# Mutation by Mutation Across an Acyltransferase Interface

The target is an acyltransferase from Actinomycetota, and the binder is a minibinder of 65 residues.

Target sequence: MDLENRRIALQWYAAEYRQRAKARWALRGVSKVGRKAIVLGRPRIDATDLEIGDDFKVWSAHRLTLISGWGRLRIGDRVFINSGSVVISVREITIGDDVALANEVYVMDSNSHGVEGKPHVEAPVHIGDGSWIGARAMILPGVTIGKRVVVAAGAVVTRDVPDDVLVAGNPARVIRPLEYPPGCRRAWHDDWGCACPRLVTLEDAGEDGAEAHPA

Starting binder sequence: SKLTQKAADIVMEIEDNQETGEEDPADLLRRGEELQKKLEASGDKSEITKKILKKLKEHLFEMKM

The two are predicted to dock like this:
């Protein structure tokens, strides 16, 4: 009998309980929240029309802002948002399942005021399932990002992005396609969250894979 | 096991750092990766060790994003 493991388990489950209580409190104003949310730090969440799926995780040691002001904000299952990121909706922002936002990502469906004598832009933003938005990237109003897209760090996405590509730069351009085995649901991998083979295996088997993506 | 306790401690340190921002994440990442390797090599298949290892791997990956 391993009494130490039993003690570790009790401490672990007590910590899980406290963590769930923290998440429930942090998300108390959210219209709908799925199961097993994790909220670390003290994000600013101002939610009049915000719905979140299962397994939502945020890290907010250096601030994080989620605002569904006068708009709708819809977040799917298994979404991760890292510290410093800002998601502000005054119209509609949808984030699919299995999306990851790295540090200091900016997503906003309004540009505050117009340019060149035109009225300001309020246009919906969509981030497709399985996409990975790199650190300090910006997603501008009206952009639809497809499924399993990688947006490189620092990119400014001004136009729609098709599925299964890497985009980079300001303004962002498609750098290359990304190839996934059948059934792979996301562009970002760890040994725990994706059932598909590592992208290194795809690149070993195919010449279209220009760069390895080790875990 | 002592290795299981150390892994649980590292998971909590990573989570505490996301509350405070006070600690250098590079040190946590290095220590966490060392513990992951040791725990995987130990062959410990207890339910609690599997849960802790899973969470540790998730956190380490997220720190590298």
């Amino acid at each position: 009998m391993d009494l130490e493991n039993r003690r570790i388990a009790l401490q672990w489950y007590a910590a899980e309980y406290r963590q769930r209580a923290k998440a429930r409190w942090a998300l108390r104003g959210v219209s709908k929240v799925g199961r097993k949310a994790i909220v670390l730090g003290r994000p600013r969440i101002d939610a009049t029309d915000l719905e979140i799926g299962d397994d939502f995780k945020v890290w907010s040691a250096h601030r994080l802002t989620l605002i569904s002001g006068w708009g709708r904000l819809r977040i799917g299952d298994r979404v991760f948002i890292n510290s410093g990121s800002v998601v502000i909706s005054v119209r509609e922002i949808t984030i699919g399942d299995d999306v990851a936002l790295a540090n200091e990502v900016y997503v906003m469906d309004s540009n505050s005021h117009g340019v060149e004598g035109k009225p300001h832009v309020e246009a919906p933003v969509h981030i497709g399932d399985g996409s990975w938005i790199g650190a300090r990237a910006m997603i501008l109003p009206g952009v639809t990002i497809g499924k399993r897209v990688v947006v490189a760090a620092g990119a400014v996405v001004t136009r729609d992005v098709p599925d299964d590509v890497l985009v980079a730069g300001n303004p962002a351009r498609v750098i290359r396609p990304l190839e996934y085995p059948p059934g792979c649901r996301r562009a970002w991998h760890d040994d725990w969250g994706c059932a598909c083979p590592r992208l290194v295996t795809l690149e070993d088997a195919g010449e279209d894979g220009a760069e390895a993506h080790p875990a | 096991s002592k290795l299981t306790q150390k892994a649980a401690d590292i998971v909590m340190e990573i989570e505490d750092n996301q509350e405070t921002g006070e600690e250098d994440p590079a040190d946590l990442l290095r220590r966490g990766e060392e513990l992951q390797k040791k725990l995987e090599a130990s062959g410990d298949k207890s339910e609690i060790t599997k849960k802790i290892l899973k969470k540790l791997k998730e956190h380490l990956f997220e720190m590298k994003m």

Every structure and every binding outcome described here came from a structure prediction model, not from an experiment.

## Two helices and a tail

The first mutant combined Q18E on helix 1, E62D on helix 3 and M65Q in the C-terminal tail. In the Q18E + E62D + M65Q variant, the binder's hold on the target was predicted to be weaker, so the starting design stayed as the template. Q18 had packed on the target's L40 and W59 and shared a backbone hydrogen bond with A61. E18 bonded to W59 instead and lost both L40 and the A61 bond. D62 kept the salt bridge that E62 had made with the target's K57. The tail changed most: M65 had packed on the target's F80, A100, W132 and W188, while Q65 kept only a backbone hydrogen bond to N103. Swapping a greasy side chain for a polar one among aromatic residues probably cost something, though the three mutations cannot be separated.

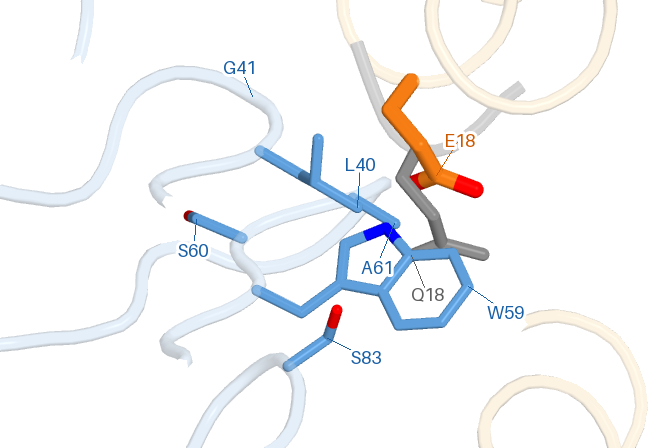
Q18E beside the target's L40, W59 and A61, with the old side chain in gray, the new one in orange and the target's residues in blue. Dashes in these pictures mark polar contacts in a single prediction; the text follows the consensus of the predictions, so the two can differ.

The next mutant carried Q5L and N17T on helix 1 and I48V on helix 3. The predicted binding verdict for Q5L + N17T + I48V was that it worsened, and the template was kept. L5 packed on the target's I8 just as Q5 had, and residue 17 stayed at the fringe near A61 in either form. The clearer change was at position 48. I48 had packed on the target's N5, I8, A9 and W12, whereas V48 reached only I8 and A9. Valine is smaller than isoleucine, which may explain the lost contacts, but the other two mutations could have contributed.

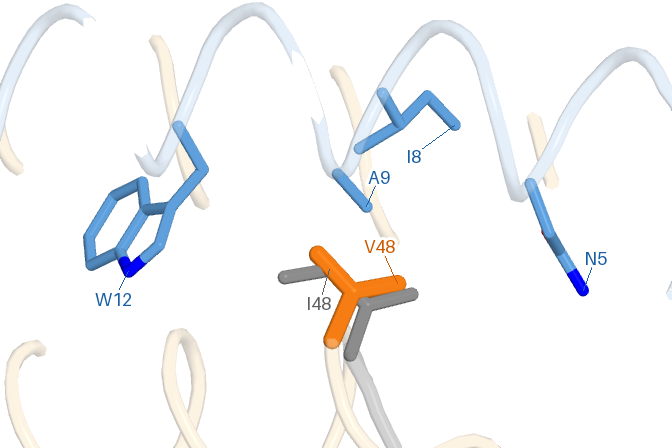
I48V beside the target's N5, I8, A9 and W12.

## The end of helix 3, near K57 and D190

F61I and E62R were then tried together, on neighboring residues of helix 3. Binding to the target under F61I + E62R was predicted to be preserved, at about the template's level, so neither mutation was carried forward. F61 had packed on the target's W188, H189 and D190, and I61 kept the last two. E62 had paired with the target's K57. R62 sat close to that same lysine, like charge near like charge, but formed a salt bridge with the target's D190 instead. The new pairing may have offset the lost one.

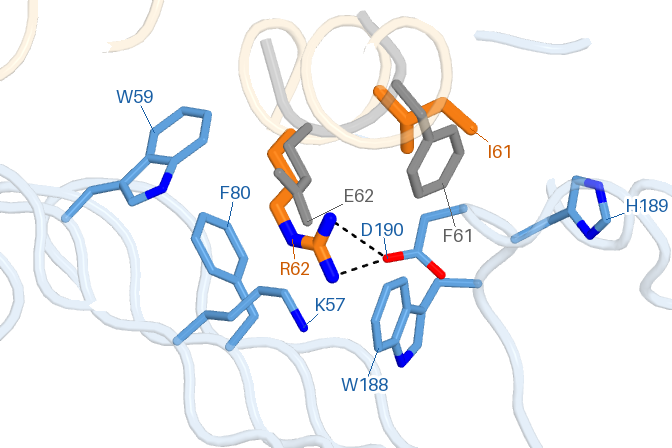
F61I and E62R beside the target's K57, W59, W188 and D190.

The following mutant joined S46A, in the loop before helix 3, to K54H and F61V on helix 3. S46A + K54H + F61V was predicted to enhance affinity, and all three mutations entered the template. The contacts don't explain why. S46 had a hydrogen bond to the target's N5, and A46 was left with only a glancing contact there. K54 had brushed the target's W192, and H54 had no steady contact. V61 kept D190 but lost W188 and H189. Elsewhere, E62 gained a backbone hydrogen bond to the target's N82, and M65 added packing on A102. The gain belongs to the trio, since no mutant tested its members singly.

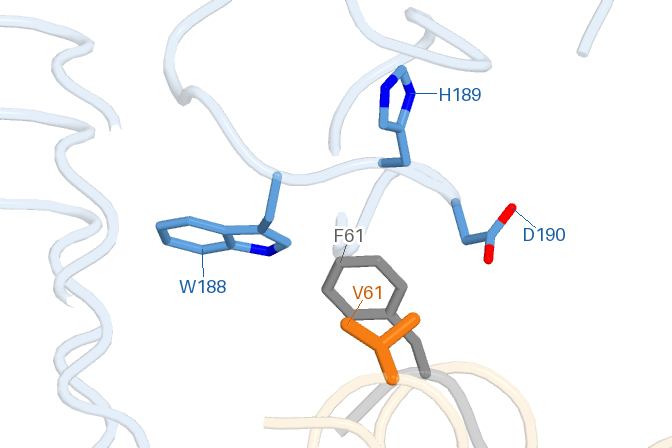
F61V beside the target's W188, H189 and D190.

From this new template, K55Y, E62T and M63K were made together, all on helix 3. Binding with K55Y + E62T + M63K was predicted to worsen by a large margin, and the template stood. K55 had packed on the target's W12, M63 on W59, and E62 on K57, W59 and F80, with a salt bridge to K57. The model could not settle on a trustworthy pose for the mutant, so its new contacts can't be read. T62 has no charge to offer K57, and K63 puts a charge where a greasy side chain had met a tryptophan. Either could have hurt, but the trio doesn't show which did.

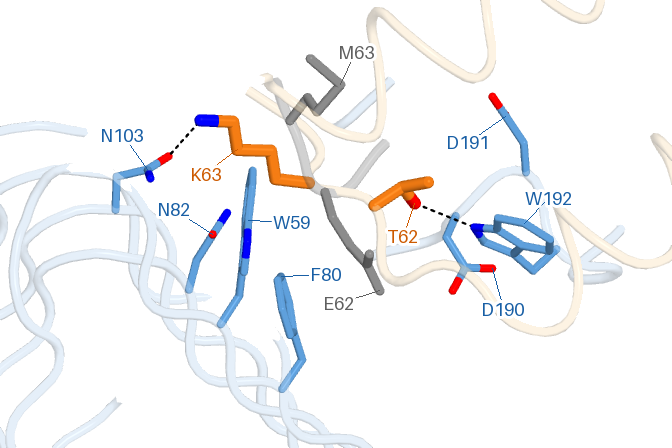
E62T and M63K beside the target's W59, F80 and D190.

Next came H59Y with E62K, again on helix 3. With H59Y + E62K in place, the target was predicted to be engaged about as well as by the template, which was left unchanged. Y59 packed on the target's W59, as H59 had. K62 gave up the salt bridge with the target's K57 and formed one with D190, while keeping its packing on W59 and F80 and its backbone bond to N82. The binder's E58 now packed on both K57 and D190, although its negative charge lay close to that of D190. As with R62 earlier, a positive side chain at this position seems to have traded one charged partner for another.

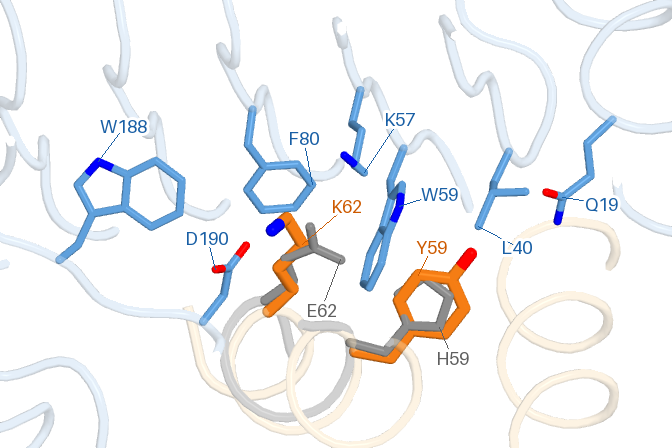
H59Y and E62K beside the target's K57, W59 and D190.

I48V then returned, this time paired with E62Y. In the I48V + E62Y variant, the binder's hold on the target was predicted to be weaker, and the template did not change. V48 packed on the target's N5, I8 and A9 but lost W12, which I48 had touched. Y62 still packed on K57, W59 and F80, yet it lost both the salt bridge with K57 and the backbone bond to N82. Tyrosine is neutral, so it could not replace the charge pairing, a likely part of the loss.

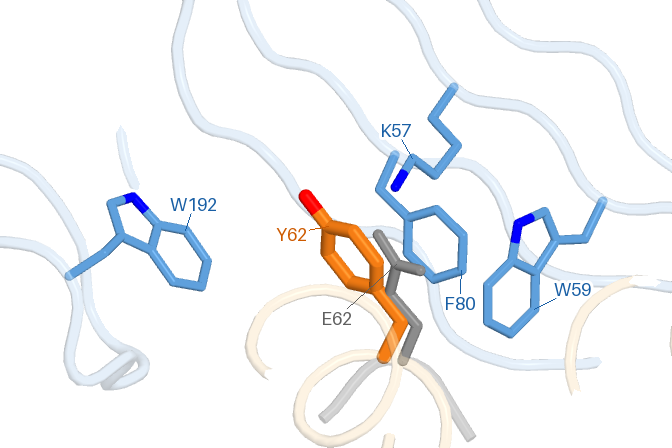
E62Y beside the target's K57, W59 and F80.

## From the W12 contact to the tail

The next mutant spread its mutations over both helices: A8N and E19L on helix 1, E62D on helix 3. The predicted binding verdict for A8N + E19L + E62D was that it worsened greatly, and the template was retained. A8 had packed on the target's W12. E19 had formed a salt bridge with the target's K22, packed on L40 and bonded to the backbone of G41. No reliable pose came out for the mutant, so there are no new contacts to compare. Leucine cannot carry the charge that E19 offered to K22, which may be one reason for the drop, but the result belongs to all three mutations.

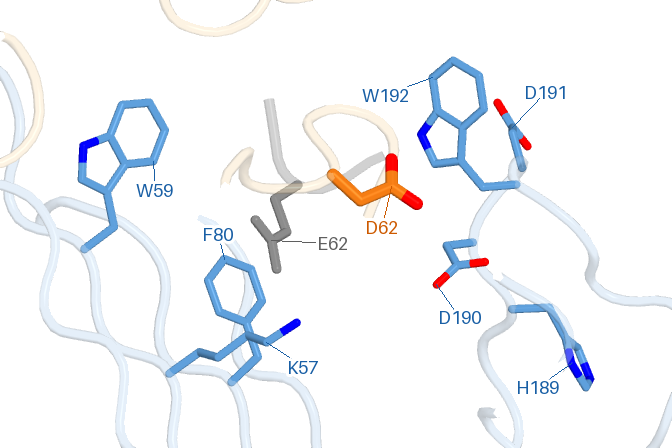
E62D beside the target's K57, W59 and F80.

K51V on helix 3 and M65A in the tail came next. Binding to the target under K51V + M65A was predicted to be preserved, and the template stayed as it was. K51 had packed on the target's Y13, while V51 packed on W12, and the binder's I48 picked up Y13. M65 lost its firm packing: A65 only grazed F80, A102, W132 and their neighbors. The binder's H59 also lost its contact with the target's W59. The contacts alone would have suggested a loss, and they don't explain why none was predicted.

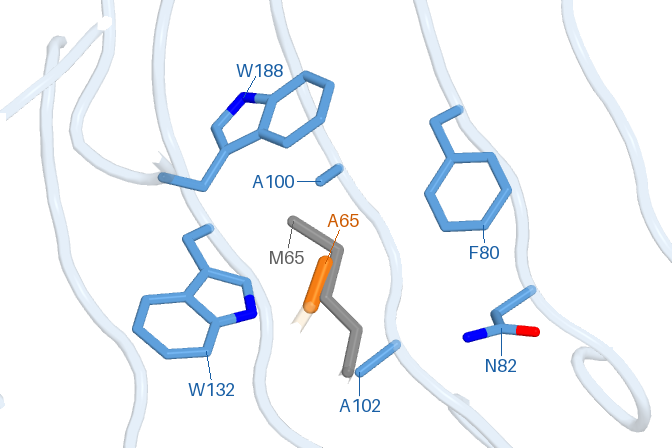
M65A beside the target's F80, A100, W132 and W188.

A8T and E15F followed, both on helix 1. A8T + E15F was predicted to diminish affinity sharply, and neither mutation was kept. T8 still packed on the target's W12 and even gained a hydrogen bond to it. E15 had bonded to the target's Q19 and packed on L40, whereas F15 kept only the packing. Phenylalanine's side chain cannot form the hydrogen bond that glutamate had made, which may have mattered. The binder's E19, K51 and H59 each lost a packing contact as well.

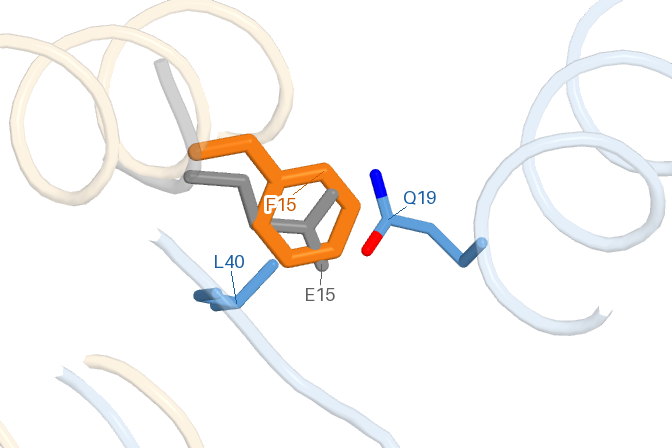
E15F beside the target's Q19 and L40.

## The middle of helix 1

M12F, on helix 1, was then combined with E62K on helix 3. Binding with M12F + E62K was predicted to improve, and both mutations joined the template. M12 had made only light contact with the target's Q11, W12 and A15, and F12 packed firmly on all three. K62 again exchanged the salt bridge with the target's K57 for one with D190. A larger aromatic side chain filling the space beside W12 is a reasonable explanation. E62K had left predicted binding level when paired with H59Y, which hints that M12F mattered here, but M12F was never tried alone.

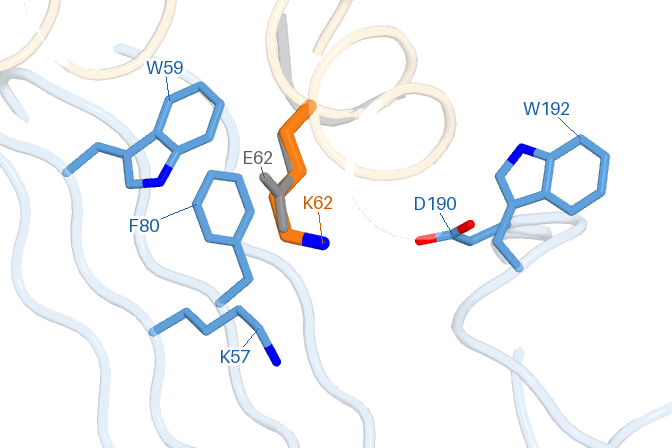
E62K beside the target's K57, W59, F80 and D190.

The next mutant, F12Q + E15K + A46S, changed two helix 1 positions and returned residue 46 to serine. With F12Q + E15K + A46S in place, the target was predicted to be engaged far worse than by the template, which remained in force. Q12 made only slight contact with the target's A15 and lost the packing on Q11 and W12. K15 still packed on L40 but lost the hydrogen bond to Q19. S46 regained its bond to the target's N5, which evidently did not rescue the mutant. Replacing an aromatic side chain with a polar one beside W12 is a likely cost, though E15K may share the blame.

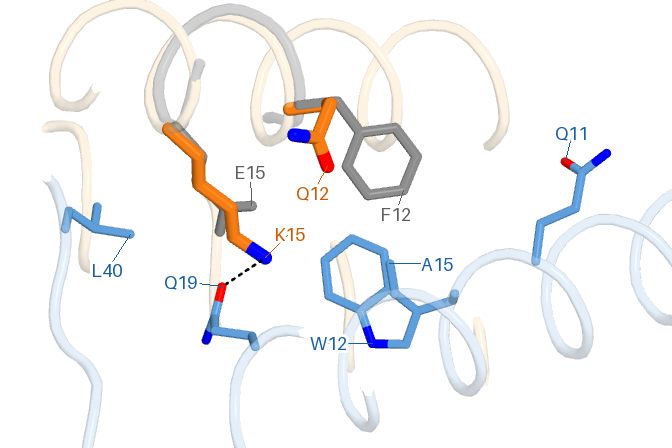
F12Q and E15K beside the target's Q11, W12, Q19 and L40.

## Outward-facing positions and the N-terminus

A7T on helix 1 and K50Q on helix 3 were tested together. In the A7T + K50Q variant, the binder's hold on the target was predicted to be unchanged, and the template was kept. Neither position had a steady target contact before or after. The only recorded difference was a backbone hydrogen bond from the binder's K2 to the target's E4. Side chains that don't meet the target would be expected to matter little to it directly.

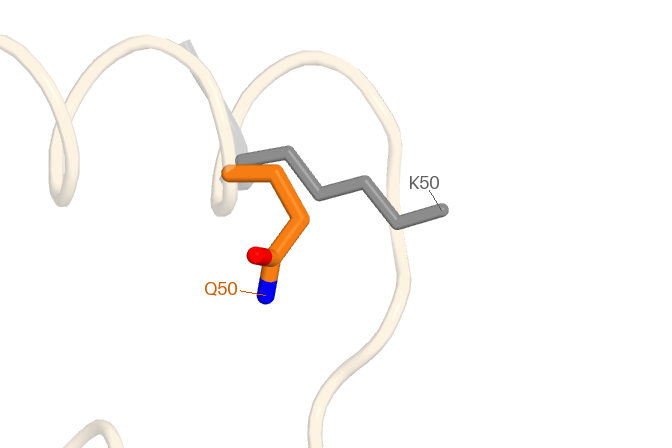
K50Q, with no target residue close enough to be drawn.

K50Q appeared again in the next mutant, with A8L on helix 1 and H59Y on helix 3. The predicted binding verdict for A8L + K50Q + H59Y was steady, and the template carried on unaltered. L8 packed on the target's Q11 rather than W12, and the binder's V11 and F12 lost their own contacts with W12. K51 moved from Y13 to W12, and Y59 held on to the target's W59. Leucine is bulkier than alanine, which may have caused the local reshuffling, apparently at no net cost.

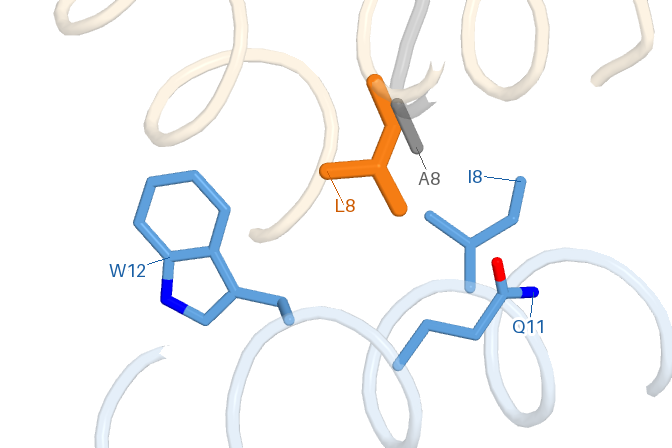
A8L beside the target's I8, Q11 and W12.

S1Y, at the binder's first residue, was then joined with I52V on helix 3. Binding to the target under S1Y + I52V was predicted to be severely impaired, so the template was untouched. S1 had made backbone hydrogen bonds to the target's D2 and N5, and I52 had packed on W12. No dependable pose was found for the mutant, so the fate of these contacts is unknown. Valine offers less bulk than isoleucine against W12, a possible factor, but the pair was not split.

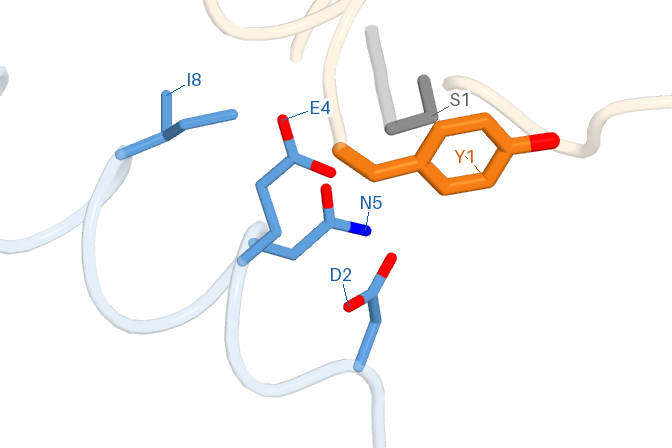
S1Y laid onto the earlier design's pose, beside the target's D2, E4 and N5.

K6E on helix 1 was paired with H59Y on helix 3. K6E + H59Y was predicted to leave affinity intact, and the template remained the same. Residue 6 had no steady contact with the target in either form, so even a reversed charge had no evident partner there. Y59 packed on the target's W59 as H59 had.

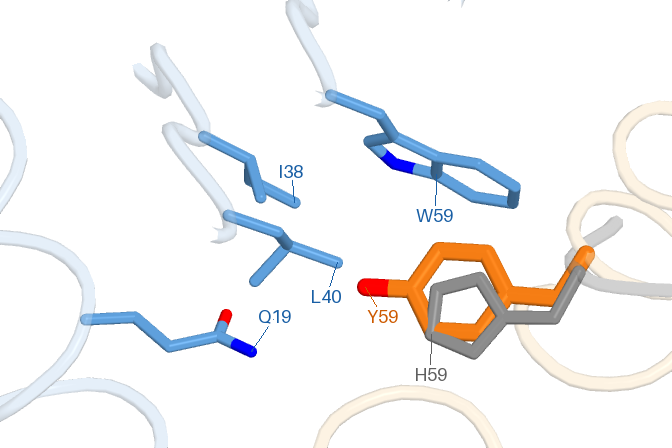
H59Y beside the target's L40 and W59.

That leaves the template with M12F, S46A, K54H, F61V and E62K as the best design overall, predicted to bind better than the starting one.

Final binder sequence: SKLTQKAADIVFEIEDNQETGEEDPADLLRRGEELQKKLEASGDKAEITKKILHKLKEHLVKMKM

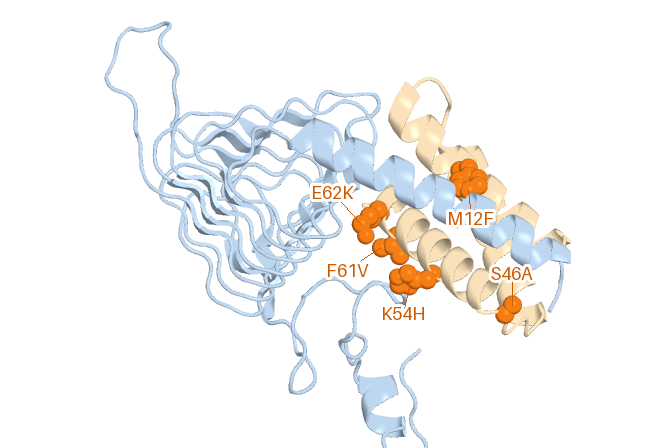
The whole final complex, with the target in pale blue, the binder in pale orange and the side chains that differ from the start as orange spheres.

## What this target wants from a binder

The predictions favor a greasy surface against the target's W12. F12 lies at its center, supported by I48 and I52. Position 12 went with a gain as phenylalanine and a large loss as glutamine, each time alongside other mutations. I48V accompanied a loss twice and I52V once, so isoleucine looks the safer choice at both. Position 8 tolerated leucine, while asparagine and threonine appeared only in mutants that fell sharply.

Along the edge of helix 1, the predictions favor keeping glutamate at 15 and 19, where it meets the target's Q19 and K22. Phenylalanine and lysine at 15, and leucine at 19, all came with large losses, though never alone.

At position 62, a long positive side chain is the better bet, reaching the target's D190 while E58 pairs with K57. Arginine and lysine held or improved predicted binding, whereas aspartate, threonine and tyrosine appeared only in weaker mutants. Position 59 accepted histidine or tyrosine against the target's W59. M63 packs there too, and its one replacement, lysine, was part of a large loss.

Some contacts look less essential than they seem. F61 could shrink to isoleucine or valine, and S46 could lose its bond to the target's N5. M65 is unsettled: glutamine came with a loss, but alanine did not. The main things to avoid are polar side chains facing W12 and the loss of charge where the target offers a partner. Because every mutant combined mutations, these remain leanings to test one at a time.